Client: The target is a YCII-related domain-containing protein from Actinomycetota.

Target sequence: MKYAMLIYGDDSQWVDLPGEEKVKLRAEEMPRWVALFEELQKADPDVSGHELDGRTTAKVVRVRDGERIVTDGPFAETKEVVGGVFLADLPDLDEAIRLASQIPVAEMGSIEIRPVVQ

Starting nanobody: QVQLVESGGGSVQAGGSLRLSCAASGKTFEINYMGWFRQAPGKEREGVAALLADGTYSYYADSVKGRFTVSLDNAKNTVYLQMNSLKPEDTALYYCAASRNLLGINLKPDNFGYWGQGTQVTVSA

A model of the two together, with the target as the first chain:
């Protein structure tokens, strides 16, 4: 069954960090990302993953009374915003939960798992 | 912005070897993957090999496994493709590519946002 794993995180603490600090933080997490990638590709060789650009690039579009309204930034006023997604064909929800718990962001943010309607 | 410059292409007989180089410059600290794609005349661009920018993980197309090796020189921001046991079907324009998408973990061109101009590799029978 295909699942979407939506990755939510808070980028407010590192968005303006110098590039060297961002590289250091990424390097500390990279072994965990590599382990996860190996498991995801083994389960679904066609797994897709998409990282989203920062929250300041977001636009929200609404139509109210026939009028288009466009606002900057993410829809929610929460600290956590969607920053990425995996689409993977996995055996069941228990396996999806197990793999999602290994996403490094899960320790400081949230992973929302939903079956993809097929 | 990131700029990629390939070098090392050329002509070689079947069974020979070549090493391609790709020098990256610009805002390279945001790059998560670097790799190699190729395009033969009349065919679609296909993934050859890629690695994480820290050099800790690499992956290859099945058609080149055991013959090609991708590697990284962090000090020079340069990725290499060592091509051994070359075959006529390896003849193509080889492109260096880079991606900011940490989550794009397969050899699909759509996962890569930065491209070099290409270097020709010709393998004669």
């Amino acid at each position: 069954m295909k699942y979407a794993m939506l990755i939510y995180g808070d980028d407010s603490q590192w968005v303006d960090l110098p590039g060297e600090e961002k590289v250091k933080l990424r390097a500390e997490e990279m072994p965990r990302w590599v382990a996860l990638f190996e498991e995801l590709q083994k389960a679904d060789p066609d797994v897709s993953g998409h990282e989203l650009d920062g929250r300041t690039t977001a636009k929200v579009v609404r139509v109210r009374d026939g009028e288009r309204i466009v606002t900057d930034g993410p829809f929610a006023e929460t600290k956590e915003v969607v920053g990425g997604v995996f689409l993977a064909d996995l055996p069941d929800l228990d396996e999806a939960i197990r793999l999602a718990s290994q996403i490094p962001v899960a320790e400081m943010g949230s992973i929302e798992i939903r079956p993809v309607v097929q | 912005q990131v700029q990629l410059v390939e070098s090392g292409g050329g002509s070689v007989q079947a069974g020979g070897s070549l090493r391609l180089s790709c020098a990256a410059s610009g805002k390279t600290f945001e790059i998560n993957y670097m790799g190699w794609f190729r395009q033969a005349p009349g065919k679609e661009r296909e993934g050859v090999a890629a690695l994480l920018a820290d050099g800790t993980y690499s992956y290859y197309a099945d058609s080149v496994k055991g013959r090609f090796t991708v590697s990284l020189d962090n000090a020079k921001n340069t990725v290499y493709l060592q091509m051994n046991s070359l075959k006529p079907e390896d003849t193509a324009l080889y492109y260096c590519a880079a991606s900011r998408n940490l989550l794009g973990i397969n050899l699909k061109p759509d996962n890569f946002g930065y491209w070099g101009q290409g270097t020709q590799v010709t393998v004669s029978a």

Consultant: The structures and binding effects are computed, not measured, and may be mistaken.

Client: What does I105T do to the binder?

Consultant: I105 rests against target F37, L40, Q41 and V47. Predicted binding is essentially unchanged, so isoleucine stays. Threonine loses L40 and V47 but keeps the other contacts and a backbone hydrogen bond to Q41, which may suffice.

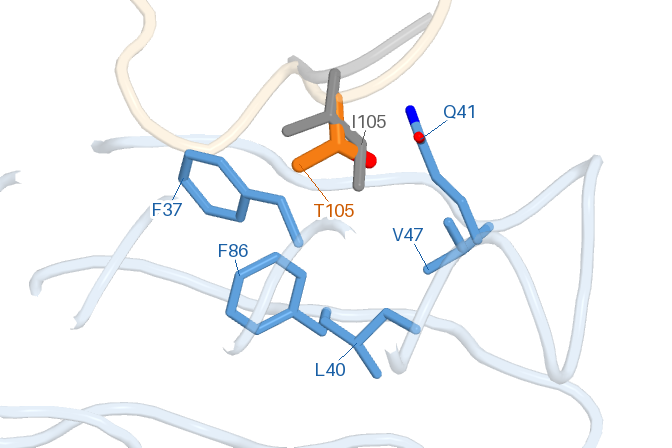
I105T near target F37, L40, Q41 and V47, with the old side chain gray, the new orange and target residues blue. Throughout, dashed lines are the polar contacts of just the one model drawn; the description keeps to bonds found in a majority of the models.

Client: What about D54F, T56D and N101P together?

Consultant: Binder D54 and T56 graze target M30, while N101 hydrogen-bonds to the target backbone at G49 and E51. Predicted binding is far weaker, and the variant is dropped. No reliable pose emerges. Proline cannot replace asparagine's hydrogen bonds, but any of the substitutions could be responsible.

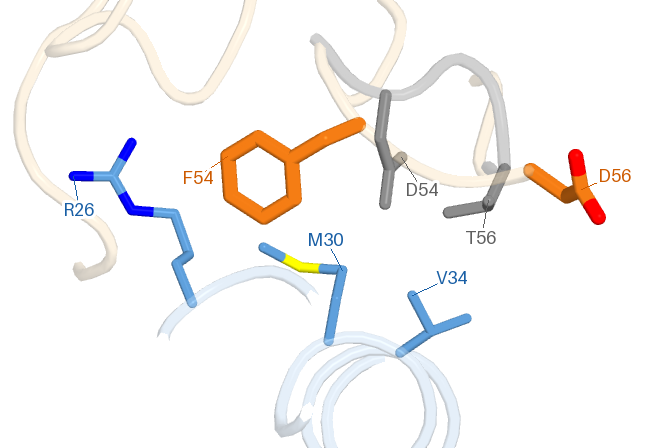
D54F and T56D overlaid on the earlier pose, near target R26, M30 and V34.

Client: And L103F?

Consultant: L103 nestles among target W33, G49, H50, E51, G84 and F86. Expected affinity holds steady, and leucine remains. Phenylalanine adds target I7 and a backbone hydrogen bond with G49, so the pocket seems to accept extra bulk without rewarding it.

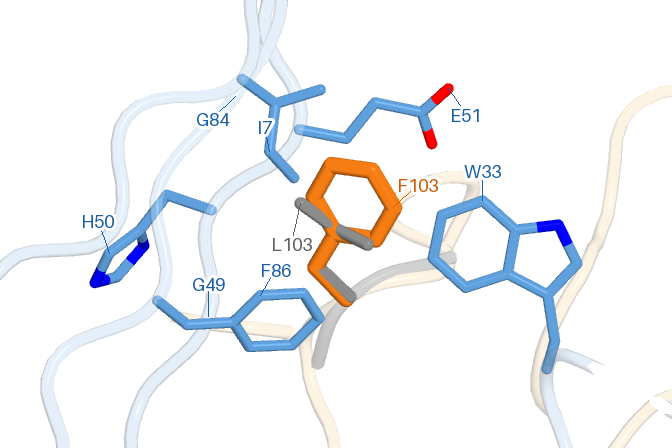
L103F among target I7, W33, G49 and F86.

Client: Next door, what does G104E do?

Consultant: G104 only brushes target G49. The substitution is expected to reduce affinity sharply, so glycine stays. The variant cannot be placed with confidence; perhaps a charged side chain has no room beside the target strand, or the loop needs glycine's flexibility.

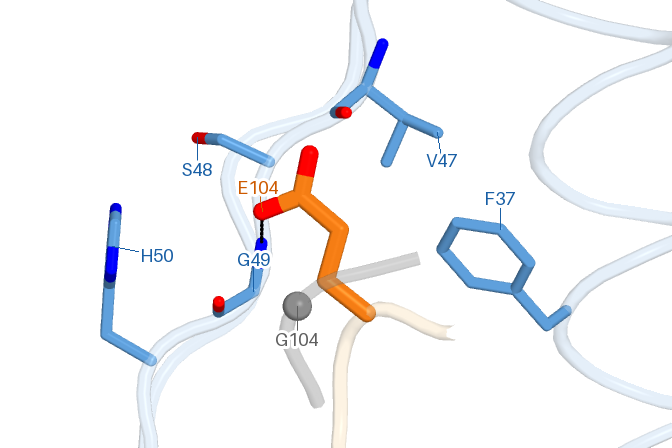
G104E near target F37, V47, S48, G49 and H50.

Client: How do L52Y, Y57L and N106I fare together?

Consultant: Binder L52 touches target M30. Y57 lies against target V34 and E38 and hydrogen-bonds to Q41, and N106 bonds to target V47's backbone. The modelled interface deteriorates, so none is kept. Y52 gains target V34 and F37, but both hydrogen bonds disappear. That loss may outweigh the added packing, though the effects cannot be separated.

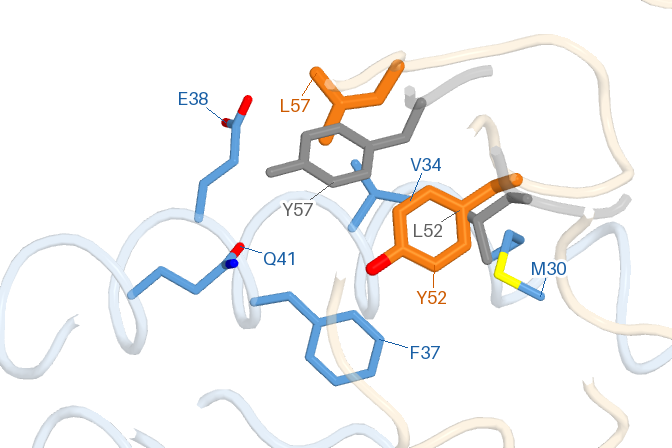
Y57L and L52Y beside target M30, V34, F37, E38 and Q41.

Client: What happens with Y33K?

Consultant: Binder Y33 just reaches target F37. Predicted binding is about the same, and tyrosine stays. Lysine makes equally faint contact, suggesting a peripheral position.

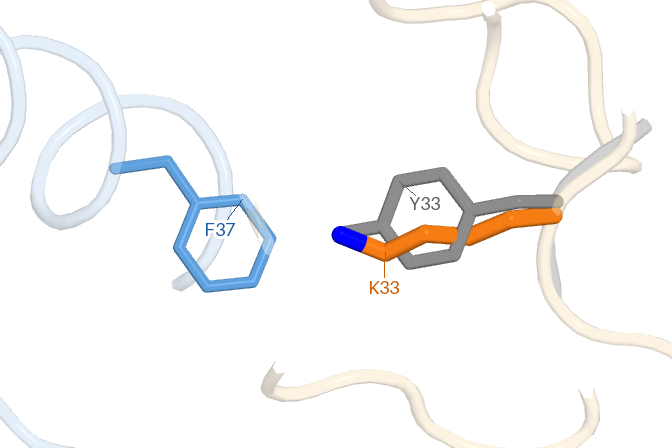
Y33K beside target F37.

Client: And Y57E?

Consultant: This replaces the ring lying along target V34 and E38 and bonding to Q41. Predicted binding is weaker, so the working design keeps Y57. Glutamate gives up those contacts and sits near E38, where like charges probably repel. Binder L102 and I105 also lose contact with target F37.

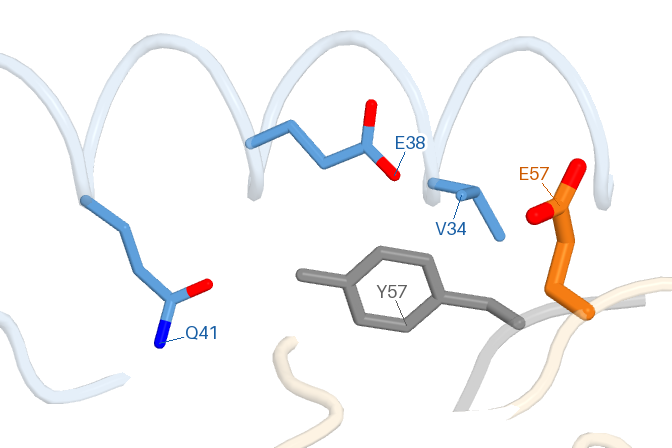
Y57E near target V34, E38 and Q41.

Client: What does N101F do alone?

Consultant: N101 supplies the hydrogen bonds to the backbone of target G49 and E51. The modelled interface deteriorates severely, and asparagine is retained. There is no dependable pose to inspect, but phenylalanine, like proline earlier, lacks the side-chain amide that likely fastens this loop to the strand.

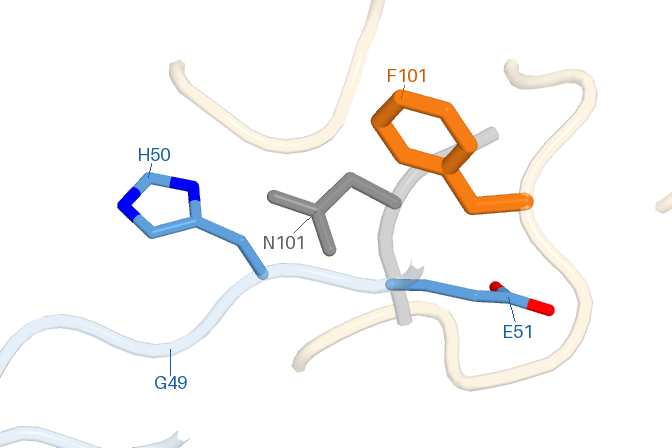
N101F beside target G49, H50 and E51.

Client: How about F29D, Y33R and L103M?

Consultant: Binder F29 contacts target G19, Y33 skims target F37, and L103 occupies the pocket by target W33. Expected affinity hardly moves, leaving the working design as it is. D29 has no stable contact, R33 remains marginal, and M103 trades W33 for target I7 and V85. The pocket appears to tolerate several hydrophobic shapes, though opposing effects could cancel.

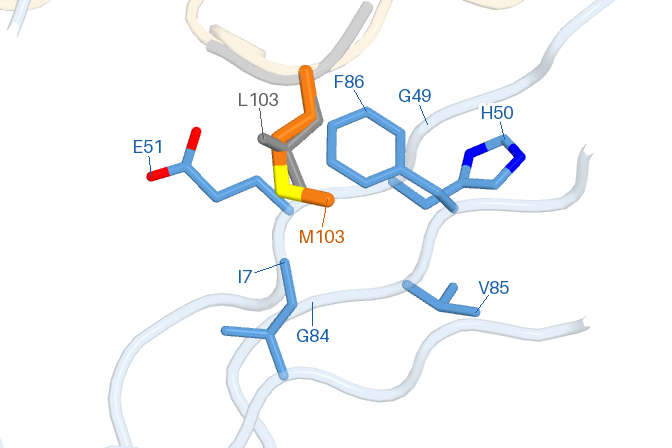
L103M among target I7, G84, V85 and F86.

Client: What about N111Q?

Consultant: N111 has no lasting contact with the target. Predicted binding is stronger, and this variant becomes the working design. The longer glutamine just reaches target S48, G49 and H50, and binder Y57 gains contact with target F37. Such small changes do not fully explain the gain.

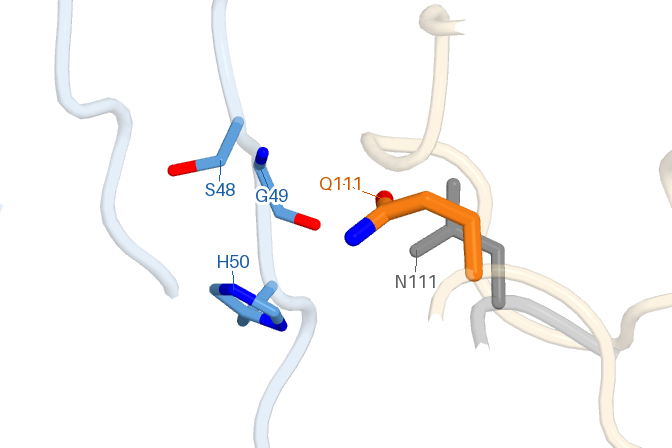
N111Q near target S48, G49 and H50.

Client: On that background, what do D54L, T56G and L102F do?

Consultant: Binder D54 and T56 lightly touch target M30 and V34, respectively. L102 sits against target R26, M30, W33 and F37, with a backbone hydrogen bond to E51. The modelled interface improves, and all three are carried forward. L54 meets target V23 and M30, G56 stays marginal, and F102 keeps leucine's partners. Fuller hydrophobic coverage of this helical surface may help, but no single substitution can be credited.

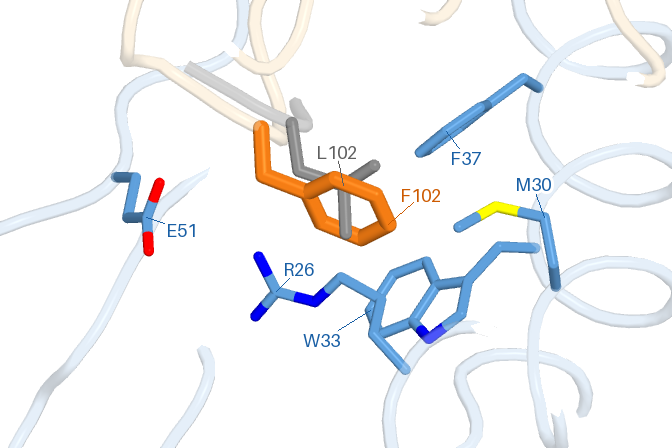
L102F among target R26, M30, W33, F37 and E51.

Client: And N32E?

Consultant: Binder N32 now only grazes target R26 and E51. Predicted binding stays level, so asparagine remains. Glutamate forms a salt bridge with R26 but also approaches the negative E51, and attraction and repulsion plausibly cancel.

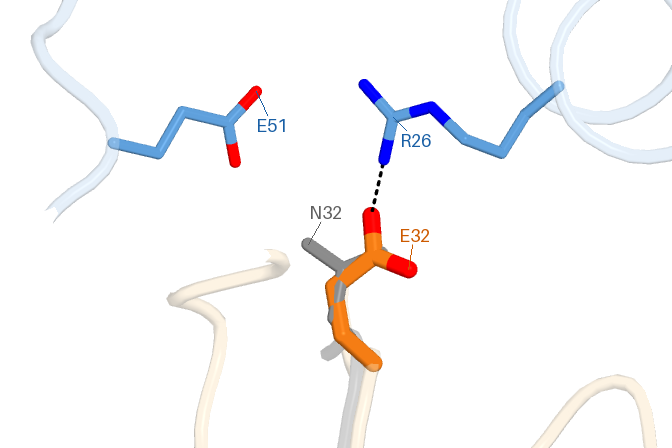
N32E beside target R26 and E51.

Client: What does L54G do?

Consultant: L54 leans on target V23 and M30. Expected affinity is much the same, and leucine stays. Glycine loses both contacts, while binder N106 and K108 pick up target D46. This suggests that leucine's packing is not essential to the earlier gain.

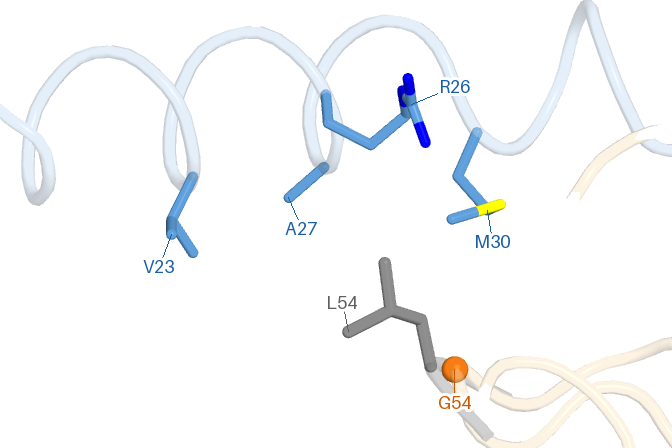
L54G near target V23, R26, A27 and M30.

Client: How does Y57W fare?

Consultant: Y57 now contacts target V34, F37 and E38 and hydrogen-bonds to Q41. The substitution is expected to enhance affinity, and it joins the working design. Tryptophan covers all four residues and hydrogen-bonds to E38 instead, although binder I105 loses its packing against Q41. A broad ring with a hydrogen-bond donor seems to suit this helix; leucine and glutamate offer neither.

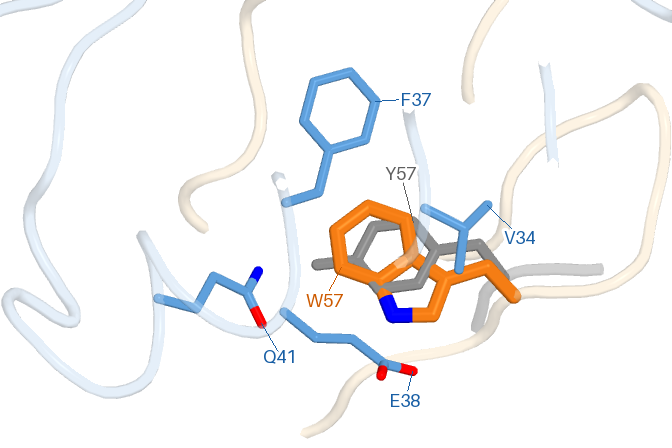
Y57W against target V34, F37, E38 and Q41.

Client: And R100S?

Consultant: Binder R100 forms a salt bridge with target D53 in the starting design, but now only brushes target E51 and D53. Predicted binding shows no real change, so arginine stays. Serine retains just a faint contact with E51, implying that the charge contributes little here.

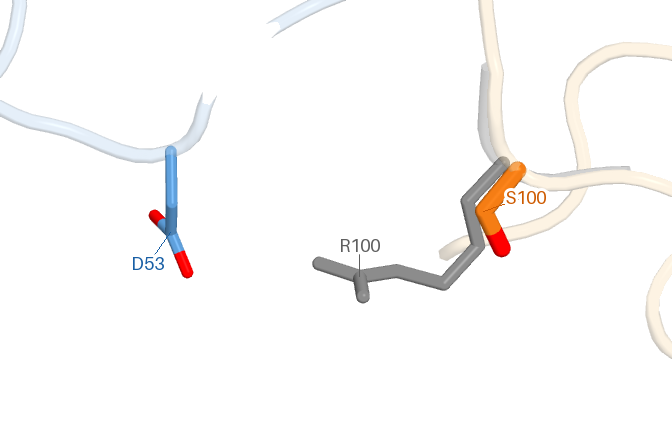
R100S near target D53.

Client: Which design comes out best overall?

Consultant: The one carrying D54L, T56G, Y57W, L102F and N111Q. Its predicted binding is far stronger than the starting nanobody's, and its interface is modelled with confidence.

Final sequence: QVQLVESGGGSVQAGGSLRLSCAASGKTFEINYMGWFRQAPGKEREGVAALLALGGWSYYADSVKGRFTVSLDNAKNTVYLQMNSLKPEDTALYYCAASRNFLGINLKPDQFGYWGQGTQVTVSA

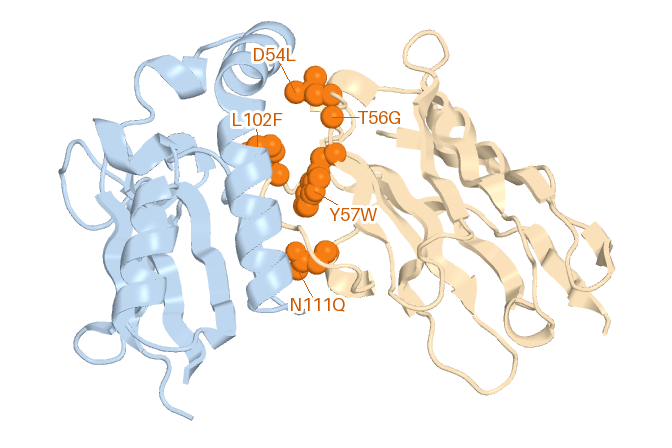
The final complex, with the target pale blue, the binder pale orange and side chains that differ from the start as orange spheres.

Client: So what does this target want from a binder?

Consultant: The predictions favor a CDR3 loop that hydrogen-bonds along the target's backbone while burying hydrophobic side chains between strand and helix. That means asparagine at binder position 101 for target G49 and E51, glycine at 104, and probably asparagine at 106 for target V47. Binder 102 suits a large hydrophobic residue against target M30, W33 and F37. Binder 103 accepts leucine, phenylalanine or apparently methionine, and 105 takes isoleucine or threonine.

In CDR2, they favor an aromatic hydrogen-bond donor at 57, with tryptophan the best of those tried. Glutamine at binder 111 is also preferred, for unclear reasons, while 32, 33, 54 and 100 each tolerate a substitution made alone.

They argue against replacing binder N101 with a nonpolar residue, putting glutamate at 104, or placing an acid beside target E38. An extra contact or salt bridge does not by itself bring stronger predicted binding.